Biochemist: What catches my eye on this target is a lone tyrosine, the only aromatic residue in the site, sitting where a helix gives way to a loop. The target is SUVR2, a plant protein classed as an inactive histone-lysine N-methyltransferase, and the binder is an antibody Fv. Here are the sequences.

Target, SUVR2: MNKKETKTRVANAFRAMKAIGISEDKVKPVLKSLLILYDKNWALIEEENYRALADAIFERDELEAAEQSKKKIVNSQTTIRKKQPRQLKSLSGR

Starting design, VH and VL: VH: QVQLVQSEAEVKKPGSSVKVSCKASGGSLNSYPVSWVRQAPGQGLEWMGGISVYSGITNYAQKFQGRVTITADKSTSTAYMELSSLRSEDTAVYYCARMKLAVYGGVSAYFDYWGQGTLVTVSS VL: DIQMTQSPSSLSASVGDRVTITCRASQSILILLNWYQQKPGKAPKLLIYAASRLQSGVPSRFSGSGSGTDFTLTISSLQPEDFATYYCQQPLGLKFTFGQGTKVEIK

In silico complex, binder last:
Amino acid sequence: MNKKETKTRVANAFRAMKAIGISEDKVKPVLKSLLILYDKNWALIEEENYRALADAIFERDELEAAEQSKKKIVNSQTTIRKKQPRQLKSLSGR
Amino acid sequence: QVQLVQSEAEVKKPGSSVKVSCKASGGSLNSYPVSWVRQAPGQGLEWMGGISVYSGITNYAQKFQGRVTITADKSTSTAYMELSSLRSEDTAVYYCARMKLAVYGGVSAYFDYWGQGTLVTVSS
Amino acid sequence: DIQMTQSPSSLSASVGDRVTITCRASQSILILLNWYQQKPGKAPKLLIYAASRLQSGVPSRFSGSGSGTDFTLTISSLQPEDFATYYCQQPLGLKFTFGQGTKVEIK
């Protein structure tokens, strides 16, 4: 497959994902991973109107969102603990 | 938690066919490809093929092309593997396994959930 | 097809020993290498994917390394529950192949 054909297939994948609300910056890393995994077999990516690509992006988004939620909870707990020691210090006359 | 429950062990004669089922419970197979892997007694693991349960698209190992047929029923979340023209060398435990893609933190495809296995014994 | 060759075929070790198993691919598979553990009478269980990524719930004494054609699974301090057979597996092109397995026996 030549470079022009590859550029066309990449553009088609971006277009298909944009049609369902997925930006290029989310598509690029997942598309690269799938091309590596599938041994550059574009048929596996294009199959079922890019279903594997879309599913992989959605799963990555879910894992990222879950990790950000854990960070948010940890940061809130850390802030509460720091504030609580300050209140205890004030009450104890430190 | 997904569980893959396979049909019971079978004893078959040479030249016959066997059809093994793999049903998901506690989840669905419709979003995941299912593969079949066999293991002869005292031997290693051997991938036979897989199916996208949603679309019905199949992929077979060359060794089994022409003898194996993998199908799926979306409405029951069940995959099937049929092996024809059985020989004694086909005596094995047959596993189904769900395939998962990894694209976050690393890239791979692997089998994350496995059925309990189905022993198929081929003897005269 | 990509052939996967494991070594050794079997080994015997004591609790607490460091165990090393190797896997060689017949062609470069980059980092596309998984490791499975199988205990007698049980289905295989994924330990490591993408050569070095530890699956959730797998003890940290398991680690993987390598790229290209040569890969290693290491158990840093062998435990009694680690008695099992270990398989490498490559997924390139969704045309899976397994190594022939390495049986680890514990005294």
């Amino acid at each position: 497959m030549n470079k022009k054909e590859t550029k066309t297939r990449v553009a088609n994948a971006f277009r298909a994902m944009k049609a369902i609300g997925i930006s290029e910056d989310k598509v690029k890393p997942v598309l690269k991973s799938l091309l590596i995994l599938y041994d550059k077999n574009w048929a596996l990516i294009e199959e079922e109107n890019y279903r594997a690509l879309a599913d992989a992006i959605f799963e990555r988004d879910e894992l990222e969102a879950a990790e950000q939620s854990k960070k948010k909870i940890v940061n809130s707990q850390t802030t509460i603990r720091k504030k609580q020691p300050r209140q205890l210090k004030s009450l104890s006359g430190r | 938690q997904v569980q893959l429950v396979q049909s019971e062990a079978e004893v078959k004669k040479p030249g016959s066919s066997v059809k093994v089922s793999c049903k998901a419970s506690g989840g669905s197979l419709n979003s995941y490809p299912v593969s079949w892997v066999r293991q002869a007694p005292g031997q290693g693991l051997e991938w036979m093929g897989g199916i996208s349960v949603y679309s019905g698209i199949t992929n077979y190992a060359q060794k089994f092309q022409g003898r194996v047929t993998i199908t799926a029923d979306k409405s029951t979340s069940t995959a099937y593997m049929e092996l024809s023209s059985l020989r004694s060398e086909d005596t094995a435990v047959y596993y189904c396994a769900r395939m998962k893609l990894a694209v976050y933190g690393g890239v791979s495809a692997y089998f994350d959930y496995w059925g309990q296995g189905t022993l198929v014994t081929v003897s005269s | 097809d990509i052939q996967m060759t494991q070594s050794p075929s079997s080994l015997s070790a004591s609790v607490g020993d460091r165990v090393t198993i190797t896997c060689r691919a017949s062609q470069s598979i980059l980092i596309l290498l998984n490791w499975y553990q199988q205990k007698p009478g049980k289905a295989p269980k994924l330990l490591i994917y993408a050569a070095s990524r530890l699956q959730s719930g797998v003890p940290s004494r398991f680690s993987g390394s390598g790229s290209g054609t040569d890969f290693t699974l290491t158990i840093s301090s062998l435990q009694p529950e680690d008695f099992a057979t270990y398989y490498c597996q490559q997924p390139l092109g969704l045309k899976f192949t397994f190594g022939q397995g390495t049986k680890v026996e514990i005294k």

Structural biologist: Numbering runs straight along each chain, not by an antibody scheme. Keep in mind that the structures and binding effects we discuss are all computed, and nobody has measured them in a laboratory.

The tyrosine is Tyr38 of the target. In the starting model, VL Leu94 rests on it, while its neighbour Leu37 meets VL Pro91, VH Ala109 and the backbone of VL Gly93. The third CDR of VH covers the helices: Lys100 forms a salt bridge with target Glu59, Leu101 sits on Leu34, Val103 on Ala56 and Arg60, and Val107 on Ser33.

Biochemist: Explain what p.Tyr54Ile + p.Leu101Phe, both in VH, does to binding. Residue 54 is in CDR-H2 and 101 in CDR-H3.

Structural biologist: It is predicted to impair binding, by a large margin, so the starting design remains the working design. Tyr54 only grazes target Glu48, whereas Leu101 sits against Leu34. The model finds no reliable placement for this candidate, so there are no new contacts to compare. Phenylalanine is bulkier than leucine and may fit poorly beside Leu34, but the pair can't be separated.

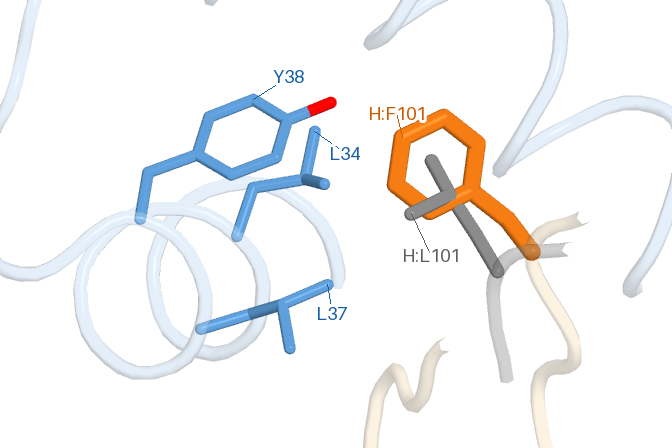
Close-up of VH p.Leu101Phe near target Leu34, Leu37 and Tyr38, with the old side chain gray, the new one orange and the target's residues blue. Dashes in these pictures mark polar contacts in a single prediction; the text goes by what most predictions agree on, which may be fewer bonds.

Biochemist: Is p.Leu101Met + p.Val103Ala in VH, with p.Leu92Pro in CDR-L3 of VL, an upgrade?

Structural biologist: No, a large downgrade by prediction, and the working design stands. Before the change, VH Leu101 covers target Leu34, VH Val103 covers Ala56 and Arg60, and VL Leu92 lightly meets Ile36 and Leu37. Afterwards the binder's position can't be modelled with any certainty. Alanine offers less surface than valine, which may weaken the cover over Ala56 and Arg60, but any of the three mutations could be responsible.

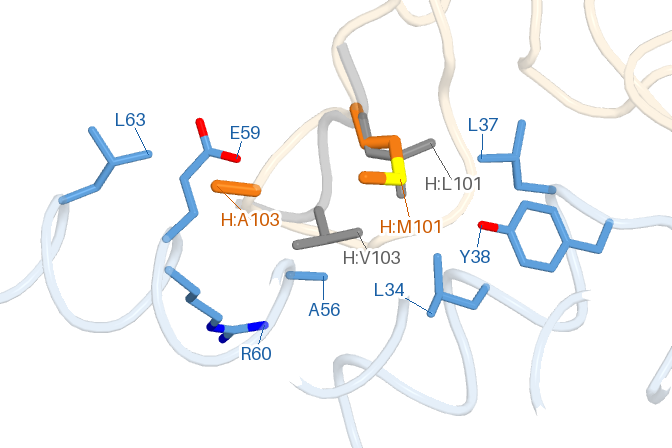
Close-up of VH p.Leu101Met and p.Val103Ala, the variant laid onto the earlier design's pose, with target Leu34, Leu37, Tyr38, Ala56, Glu59, Arg60 and Leu63.

Biochemist: I'm planning to introduce p.Tyr54Glu + p.Ser55Arg + p.Val107His in VH, two changes in CDR-H2 and one in CDR-H3. What happens to binding?

Structural biologist: Binding is expected to decrease, and by a lot, so nothing is carried forward. Tyr54 lies near target Glu48, Ser55 has no lasting contact, and Val107 rests on Ser33. Again, the modelled complex is too uncertain to read new contacts from. Glu54 would put a negative charge near Glu48, a likely source of repulsion, though the other two mutations may contribute.

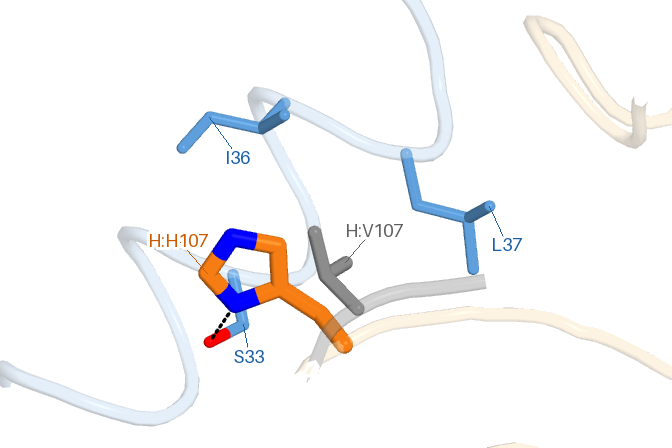
Close-up of VH p.Val107His near target Ser33, Ile36 and Leu37.

Biochemist: Does p.Gly93Glu in CDR-L3 of VL favour binding or disfavour it?

Structural biologist: It is predicted to disfavour it strongly, and the working design is unchanged. Gly93 pairs backbone to backbone with target Leu37. With Glu93, no trustworthy arrangement emerges, so we can't say whether that pairing survives. This is a single mutation, so the loss is its own. The likely reason is that a charged side chain now has to fit beside greasy Leu37, where glycine has none.

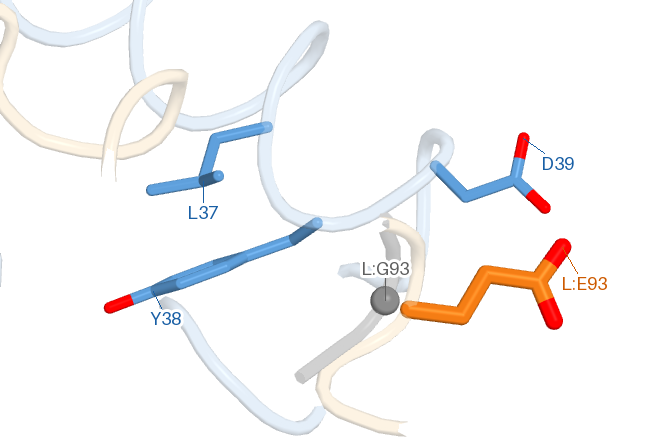
Close-up of VL p.Gly93Glu, the variant laid onto the earlier design's pose, with target Leu37, Tyr38 and Asp39.

Biochemist: Explain what p.Val103His + p.Val107Phe, both in CDR-H3 of VH, does to binding.

Structural biologist: The prediction is that it greatly impairs binding, so both valines stay. Val103 lies on target Ala56 and Arg60, and Val107 on Ser33. The model can't place the altered binder dependably. Phenylalanine may be too large for the space valine fills beside Ser33, but His103 came along with it, and the two effects can't be told apart.

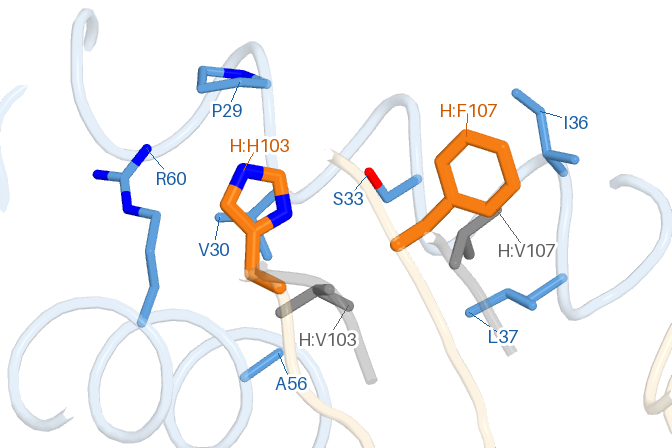
Close-up of VH p.Val103His and p.Val107Phe with target Pro29, Val30, Ser33, Ile36, Leu37, Ala56 and Arg60.

Biochemist: Is p.Tyr54Trp in CDR-H2 of VH, together with p.Leu30Ile in CDR-L1 of VL, an upgrade?

Structural biologist: Yes, a predicted upgrade, and both mutations enter the working design. Tyr54 merely brushes target Glu48, while Trp54 lies against both Glu47 and Glu48. VH Ser31 also gains a hydrogen bond to Glu48, though VH Ala109 gives up its packing on Leu37. VL residue 30 keeps the same light touch on Ile36. The larger aromatic surface of tryptophan plausibly helps, but the pair was modelled together.

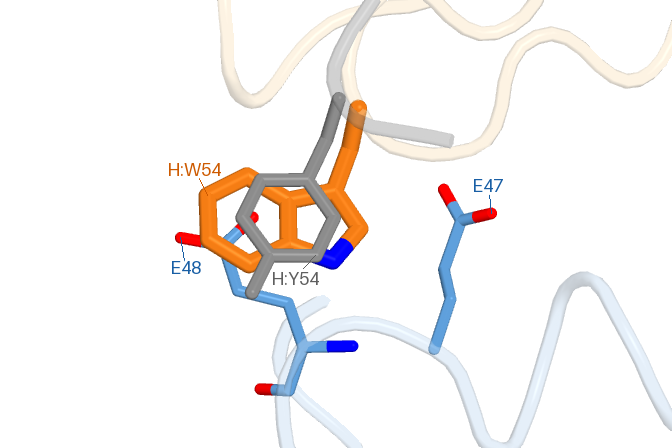
Close-up of VH p.Tyr54Trp, the old binder laid onto the new pose, with target Glu47 and Glu48.

Biochemist: With Trp54 and Ile30 in place, I'm planning to introduce p.Trp54Tyr in VH and leave VL alone. What happens to binding?

Structural biologist: Binding is predicted to decrease sharply, so Trp54 stays. Tyr54 covers target Glu48 and Arg51 but no longer Glu47. VH Ala109 regains Leu37, while the backbone of VH Val107 loses its hydrogen bond to Ser33. Tyrosine has less surface than tryptophan, which may explain the lost contact with Glu47. The size of the drop is more than these few contacts readily explain.

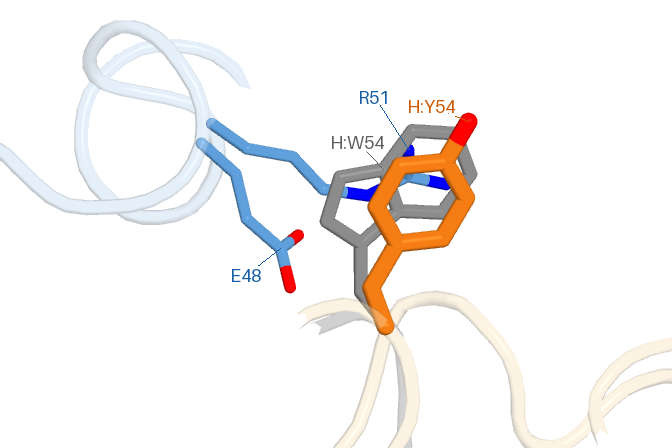
Close-up of VH p.Trp54Tyr, the old binder laid onto the new pose, with target Glu48 and Arg51.

Biochemist: Does p.Arg53Asn in CDR-L2 of VL favour binding or disfavour it?

Structural biologist: It disfavours it, according to the prediction, and Arg53 is kept. Arg53 only skims target Leu63 and Glu67, and Asn53 has no lasting contact. The whole binder shifts: VH Ser31 loses its hydrogen bond to Glu48, Trp54 leaves Glu47 and Ile57 leaves Leu44. New packing by VH Tyr104 on Leu63 and Glu64, and by Ser55 on Glu47, doesn't make up for it. Losing a positive charge near Glu67 may matter.

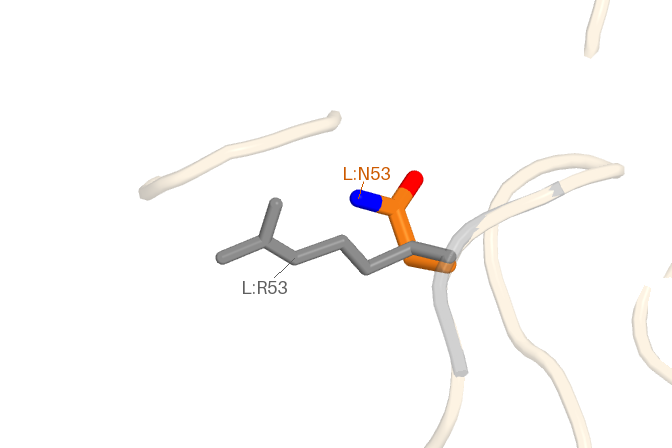
Close-up of VL p.Arg53Asn, the old binder laid onto the new pose, with no target residue close enough to be drawn.

Biochemist: Explain what p.Met99Ile + p.Ser108Tyr in CDR-H3 of VH, plus p.Ile30Tyr in CDR-L1 of VL, does to binding.

Structural biologist: It is predicted to leave binding about unchanged, so the working design isn't replaced. VL Tyr30 now packs against target Ile36, where Ile30 only touched it. VH Ile99 loses a light contact with Tyr38, and Tyr108 meets Leu37 as weakly as Ser108 did. VH Ala109 and VL Leu32 gain Leu37, and VL Leu92 gains Asp39, but VH Leu101 gives up Leu34, Tyr38 and Ala52. The gains and losses may simply offset each other.

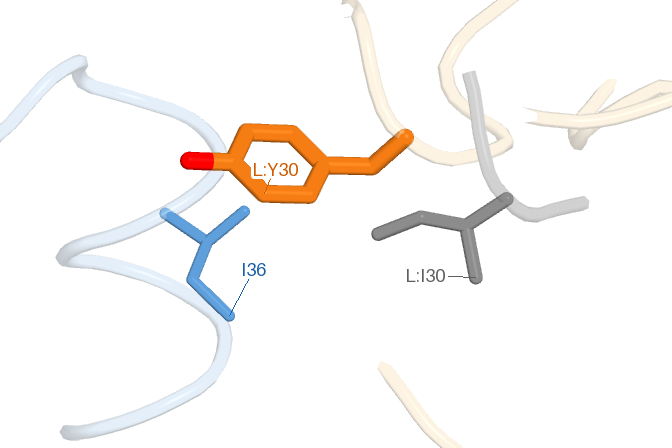
Close-up of VL p.Ile30Tyr near target Ile36.

Biochemist: Is p.Leu101Trp in CDR-H3 of VH an upgrade?

Structural biologist: No, it is predicted to be a large downgrade, and Leu101 remains. Leucine packs on target Leu34, Tyr38 and Ala52. Trp101 keeps the last two and adds a hydrogen bond to Tyr38, but loses Leu34. The binder also moves, costing VH Ser31 its hydrogen bond to Glu48 and VH Ser55 its hydrogen bond to Glu47. Tryptophan is probably too big for leucine's place, and here no other mutation shares the blame.

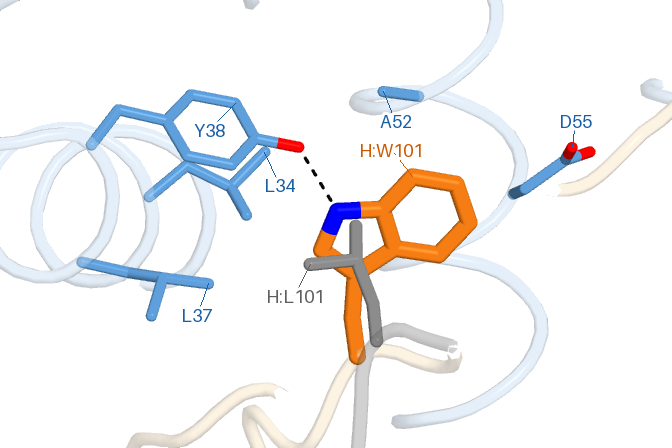
Close-up of VH p.Leu101Trp with target Leu34, Leu37, Tyr38, Ala52 and Asp55.

Biochemist: I'm planning to introduce p.Gly93Glu in VL again, this time alongside Trp54 and Ile30. What happens to binding?

Structural biologist: Predicted binding decreases by a large margin, as it did in the starting design, and Gly93 is retained. The glycine still pairs through its backbone with target Leu37, and the glutamate version still gives no dependable model. The same inference holds: a bulky, charged side chain suits this greasy spot badly. The changed surroundings don't rescue it.

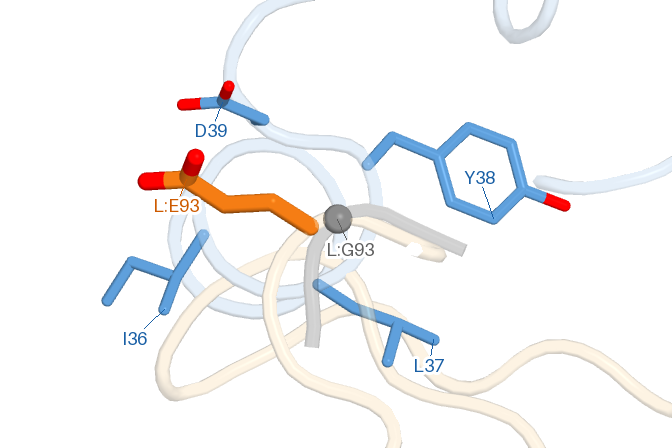
Close-up of VL p.Gly93Glu, the variant laid onto the earlier design's pose, with target Ile36, Leu37, Tyr38 and Asp39.

Biochemist: Does p.Ile57Phe + p.Ala109Ile in VH, with p.Leu32Ala in CDR-L1 of VL, favour binding or disfavour it? Residue 57 is in CDR-H2 and 109 in CDR-H3.

Structural biologist: It strongly disfavours it, by prediction, so none is adopted. VH Ile57 packs on target Ala43 and Leu44, whereas Phe57 packs on Asn41 and Leu44. Ile109 gains firm contact with Leu37 and Tyr38, but VL Ala32 loses Leu37. Nearby, VH Leu101 drops Tyr38 and Ala52, and Val103 drops Arg60. Alanine's smaller side chain may explain the loss at VL 32, but the overall result belongs to all three.

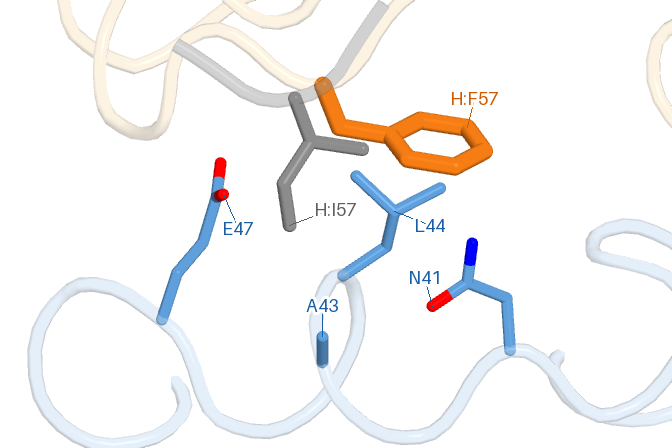
Close-up of VH p.Ile57Phe with target Asn41, Ala43, Leu44 and Glu47.

Biochemist: Explain what p.Ser31Lys in CDR-H1 of VH does to binding.

Structural biologist: It is predicted to impair binding, so Ser31 stays. The serine hydrogen-bonds with target Glu48 and Arg51. Lys31 packs on Arg51 and bonds to it through its own backbone, but the contact with Glu48 is gone. VH Ala109 gains Leu37 while Val107 loses Leu34. Lysine and arginine are both positive, so crowding them together is a plausible cost.

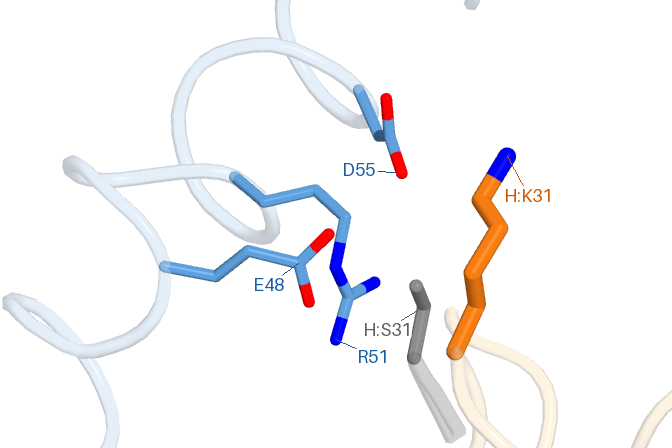
Close-up of VH p.Ser31Lys with target Glu48, Arg51 and Asp55.

Biochemist: Is p.Pro33Arg + p.Trp54Tyr in VH, with p.Pro91Val in CDR-L3 of VL, an upgrade? Residue 33 is in CDR-H1.

Structural biologist: Yes, an upgrade by prediction, and all three join the working design. Arg33 lightly touches target Leu44, where Pro33 had no lasting contact. Tyr54 this time packs on both Glu47 and Glu48, as Trp54 did. VL Val91 touches Leu37 more lightly than Pro91, yet neighbouring Leu94 gains packing and a backbone-to-backbone hydrogen bond there. That extra bond may help. Trp54Tyr alone was predicted to be harmful, so its effect seems to depend on its partners, but we can't say which one matters.

Biochemist: Starting from that version, I'm planning to introduce p.Ser55Asp + p.Val103Thr in VH. What happens to binding?

Structural biologist: Binding is predicted to decrease greatly, and neither mutation is kept. VH Ser55 hydrogen-bonds with target Glu47, but Asp55 brings a second negative charge up against it, so repulsion is likely. Thr103 stays on Ala56 and Arg60 and its side chain bonds to Arg60's backbone, though it loses Glu59. VH Ser31 also loses its bond to Glu48, and VH Ile57 leaves Leu44. Thr103's share of the damage is unknown.

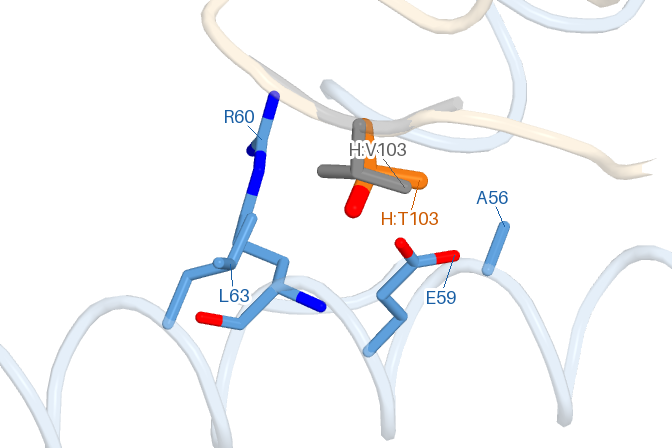
Close-up of VH p.Val103Thr with target Ala56, Glu59, Arg60 and Leu63.

Biochemist: Does p.Val103Tyr in CDR-H3 of VH favour binding or disfavour it?

Structural biologist: It favours it, the model predicts, and Tyr103 enters the working design. Val103 packs on target Ala56, Glu59 and Arg60. Tyr103 keeps the two charged residues but not Ala56, which VH Val107 now covers along with Leu34. VH Tyr104 gains Leu63. As a single mutation, this one earns the credit itself. Tyrosine's larger surface probably suits the long side chains of Glu59 and Arg60.

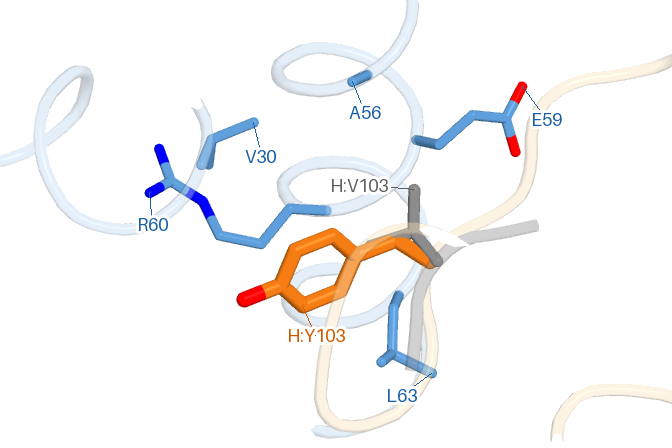
Close-up of VH p.Val103Tyr with target Val30, Ala56, Glu59, Arg60 and Leu63.

Biochemist: Explain what p.Arg33Trp + p.Ser55His + p.Ser108Tyr, all in VH, does to binding.

Structural biologist: A large impairment is predicted, so the working design keeps Arg33, Ser55 and Ser108. Trp33 packs more firmly on target Leu44, and Tyr108 still only touches Leu37. His55 packs on Glu47 but loses Ser55's hydrogen bond to it, and VH Tyr104 loses Leu63. The missing polar contact at Glu47 may hurt, but the contacts don't fully explain so large a drop or single out one mutation.

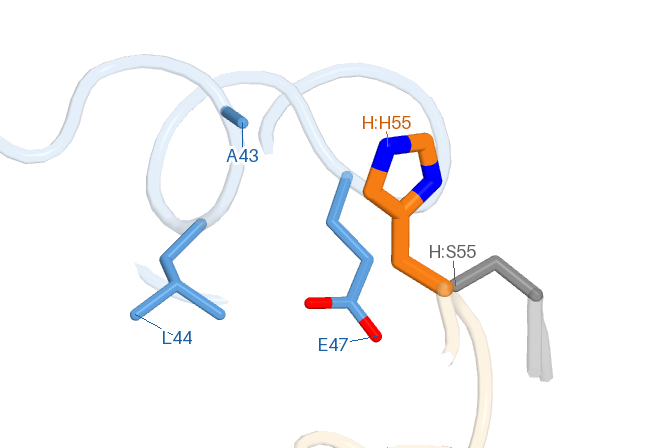
Close-up of VH p.Ser55His with target Ala43, Leu44 and Glu47.

Biochemist: Is p.Leu101Val in VH, with p.Gly93Ser in VL, an upgrade?

Structural biologist: No, a large downgrade is predicted, and the working design stands. VH Leu101 packs on target Tyr38 and Ala52, while the shorter Val101 only brushes Leu34, Leu37 and Tyr38. VL Ser93 loses the backbone pairing with Leu37. VH Val107 also leaves Ala56, and VL Leu32 leaves Leu37. Valine's smaller size probably weakens the cover over Tyr38, but Ser93 may do equal harm.

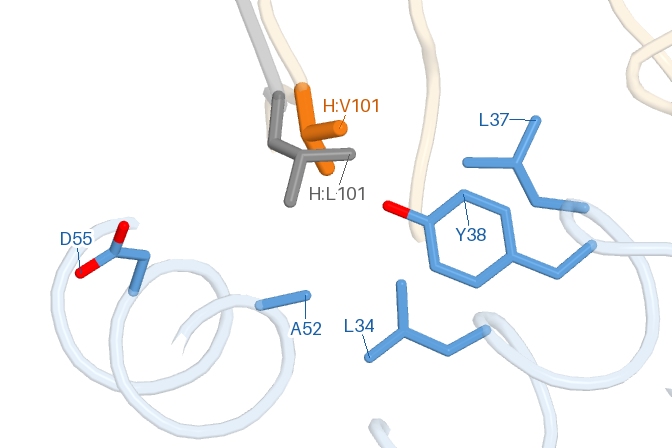
Close-up of VH p.Leu101Val with target Leu34, Leu37, Tyr38, Ala52 and Asp55.

Biochemist: So which design comes out on top?

Structural biologist: The one with Tyr103. It differs from the start by p.Pro33Arg and p.Val103Tyr in VH, and p.Leu30Ile and p.Pro91Val in VL; VH residue 54 is tyrosine again. It is predicted to bind far better than the starting design.

Best design, VH and VL: VH: QVQLVQSEAEVKKPGSSVKVSCKASGGSLNSYRVSWVRQAPGQGLEWMGGISVYSGITNYAQKFQGRVTITADKSTSTAYMELSSLRSEDTAVYYCARMKLAYYGGVSAYFDYWGQGTLVTVSS VL: DIQMTQSPSSLSASVGDRVTITCRASQSIIILLNWYQQKPGKAPKLLIYAASRLQSGVPSRFSGSGSGTDFTLTISSLQPEDFATYYCQQVLGLKFTFGQGTKVEIK

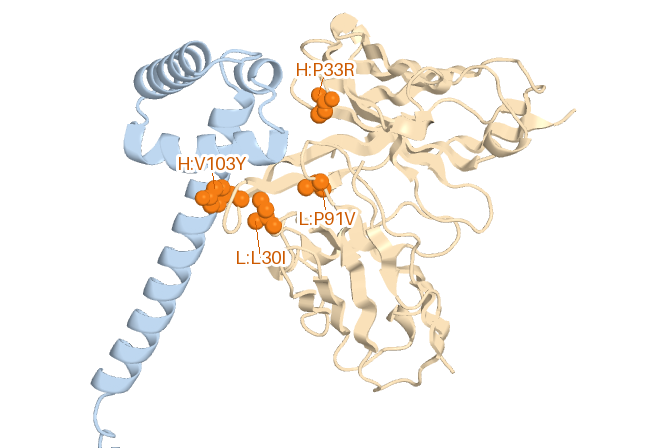
The whole final complex, with the target pale blue, the binder pale orange and the side chains that differ from the start shown as orange spheres.

Biochemist: What does this target want from a binder, then?

Structural biologist: Around target Leu37 and Tyr38, the predictions favour a close, greasy fit. VL Gly93 should stay glycine: glutamate fails there twice on its own, and serine fails in company. VL Leu32, Val91, Leu92 and Leu94 supply the surrounding hydrophobic cover. VH 101 favours leucine. Tryptophan alone is predicted to be much worse, and phenylalanine, methionine and valine all sit in losing combinations.

Biochemist: And the charged patches?

Structural biologist: Near target Glu47 and Glu48, small polar side chains at VH 31 and 55 look best. Avoid lysine at 31, and be wary of an acid at 54 or 55, though the acids were only tried in combinations. VH 54 seems to want an aromatic ring, but whether tyrosine or tryptophan is better depends on the rest of the design. VH Ile57 gives hydrophobic cover on Ala43 and Leu44.

Across Glu59 and Arg60, the predictions favour tyrosine at VH 103, beside the salt bridge from Lys100, which was never varied. VH Val107 suits the small space by Ser33, Leu34 and Ala56; histidine and phenylalanine there appear only in losing combinations. At the edge, keep VL Arg53, since asparagine is predicted to weaken binding despite the arginine's slight contact.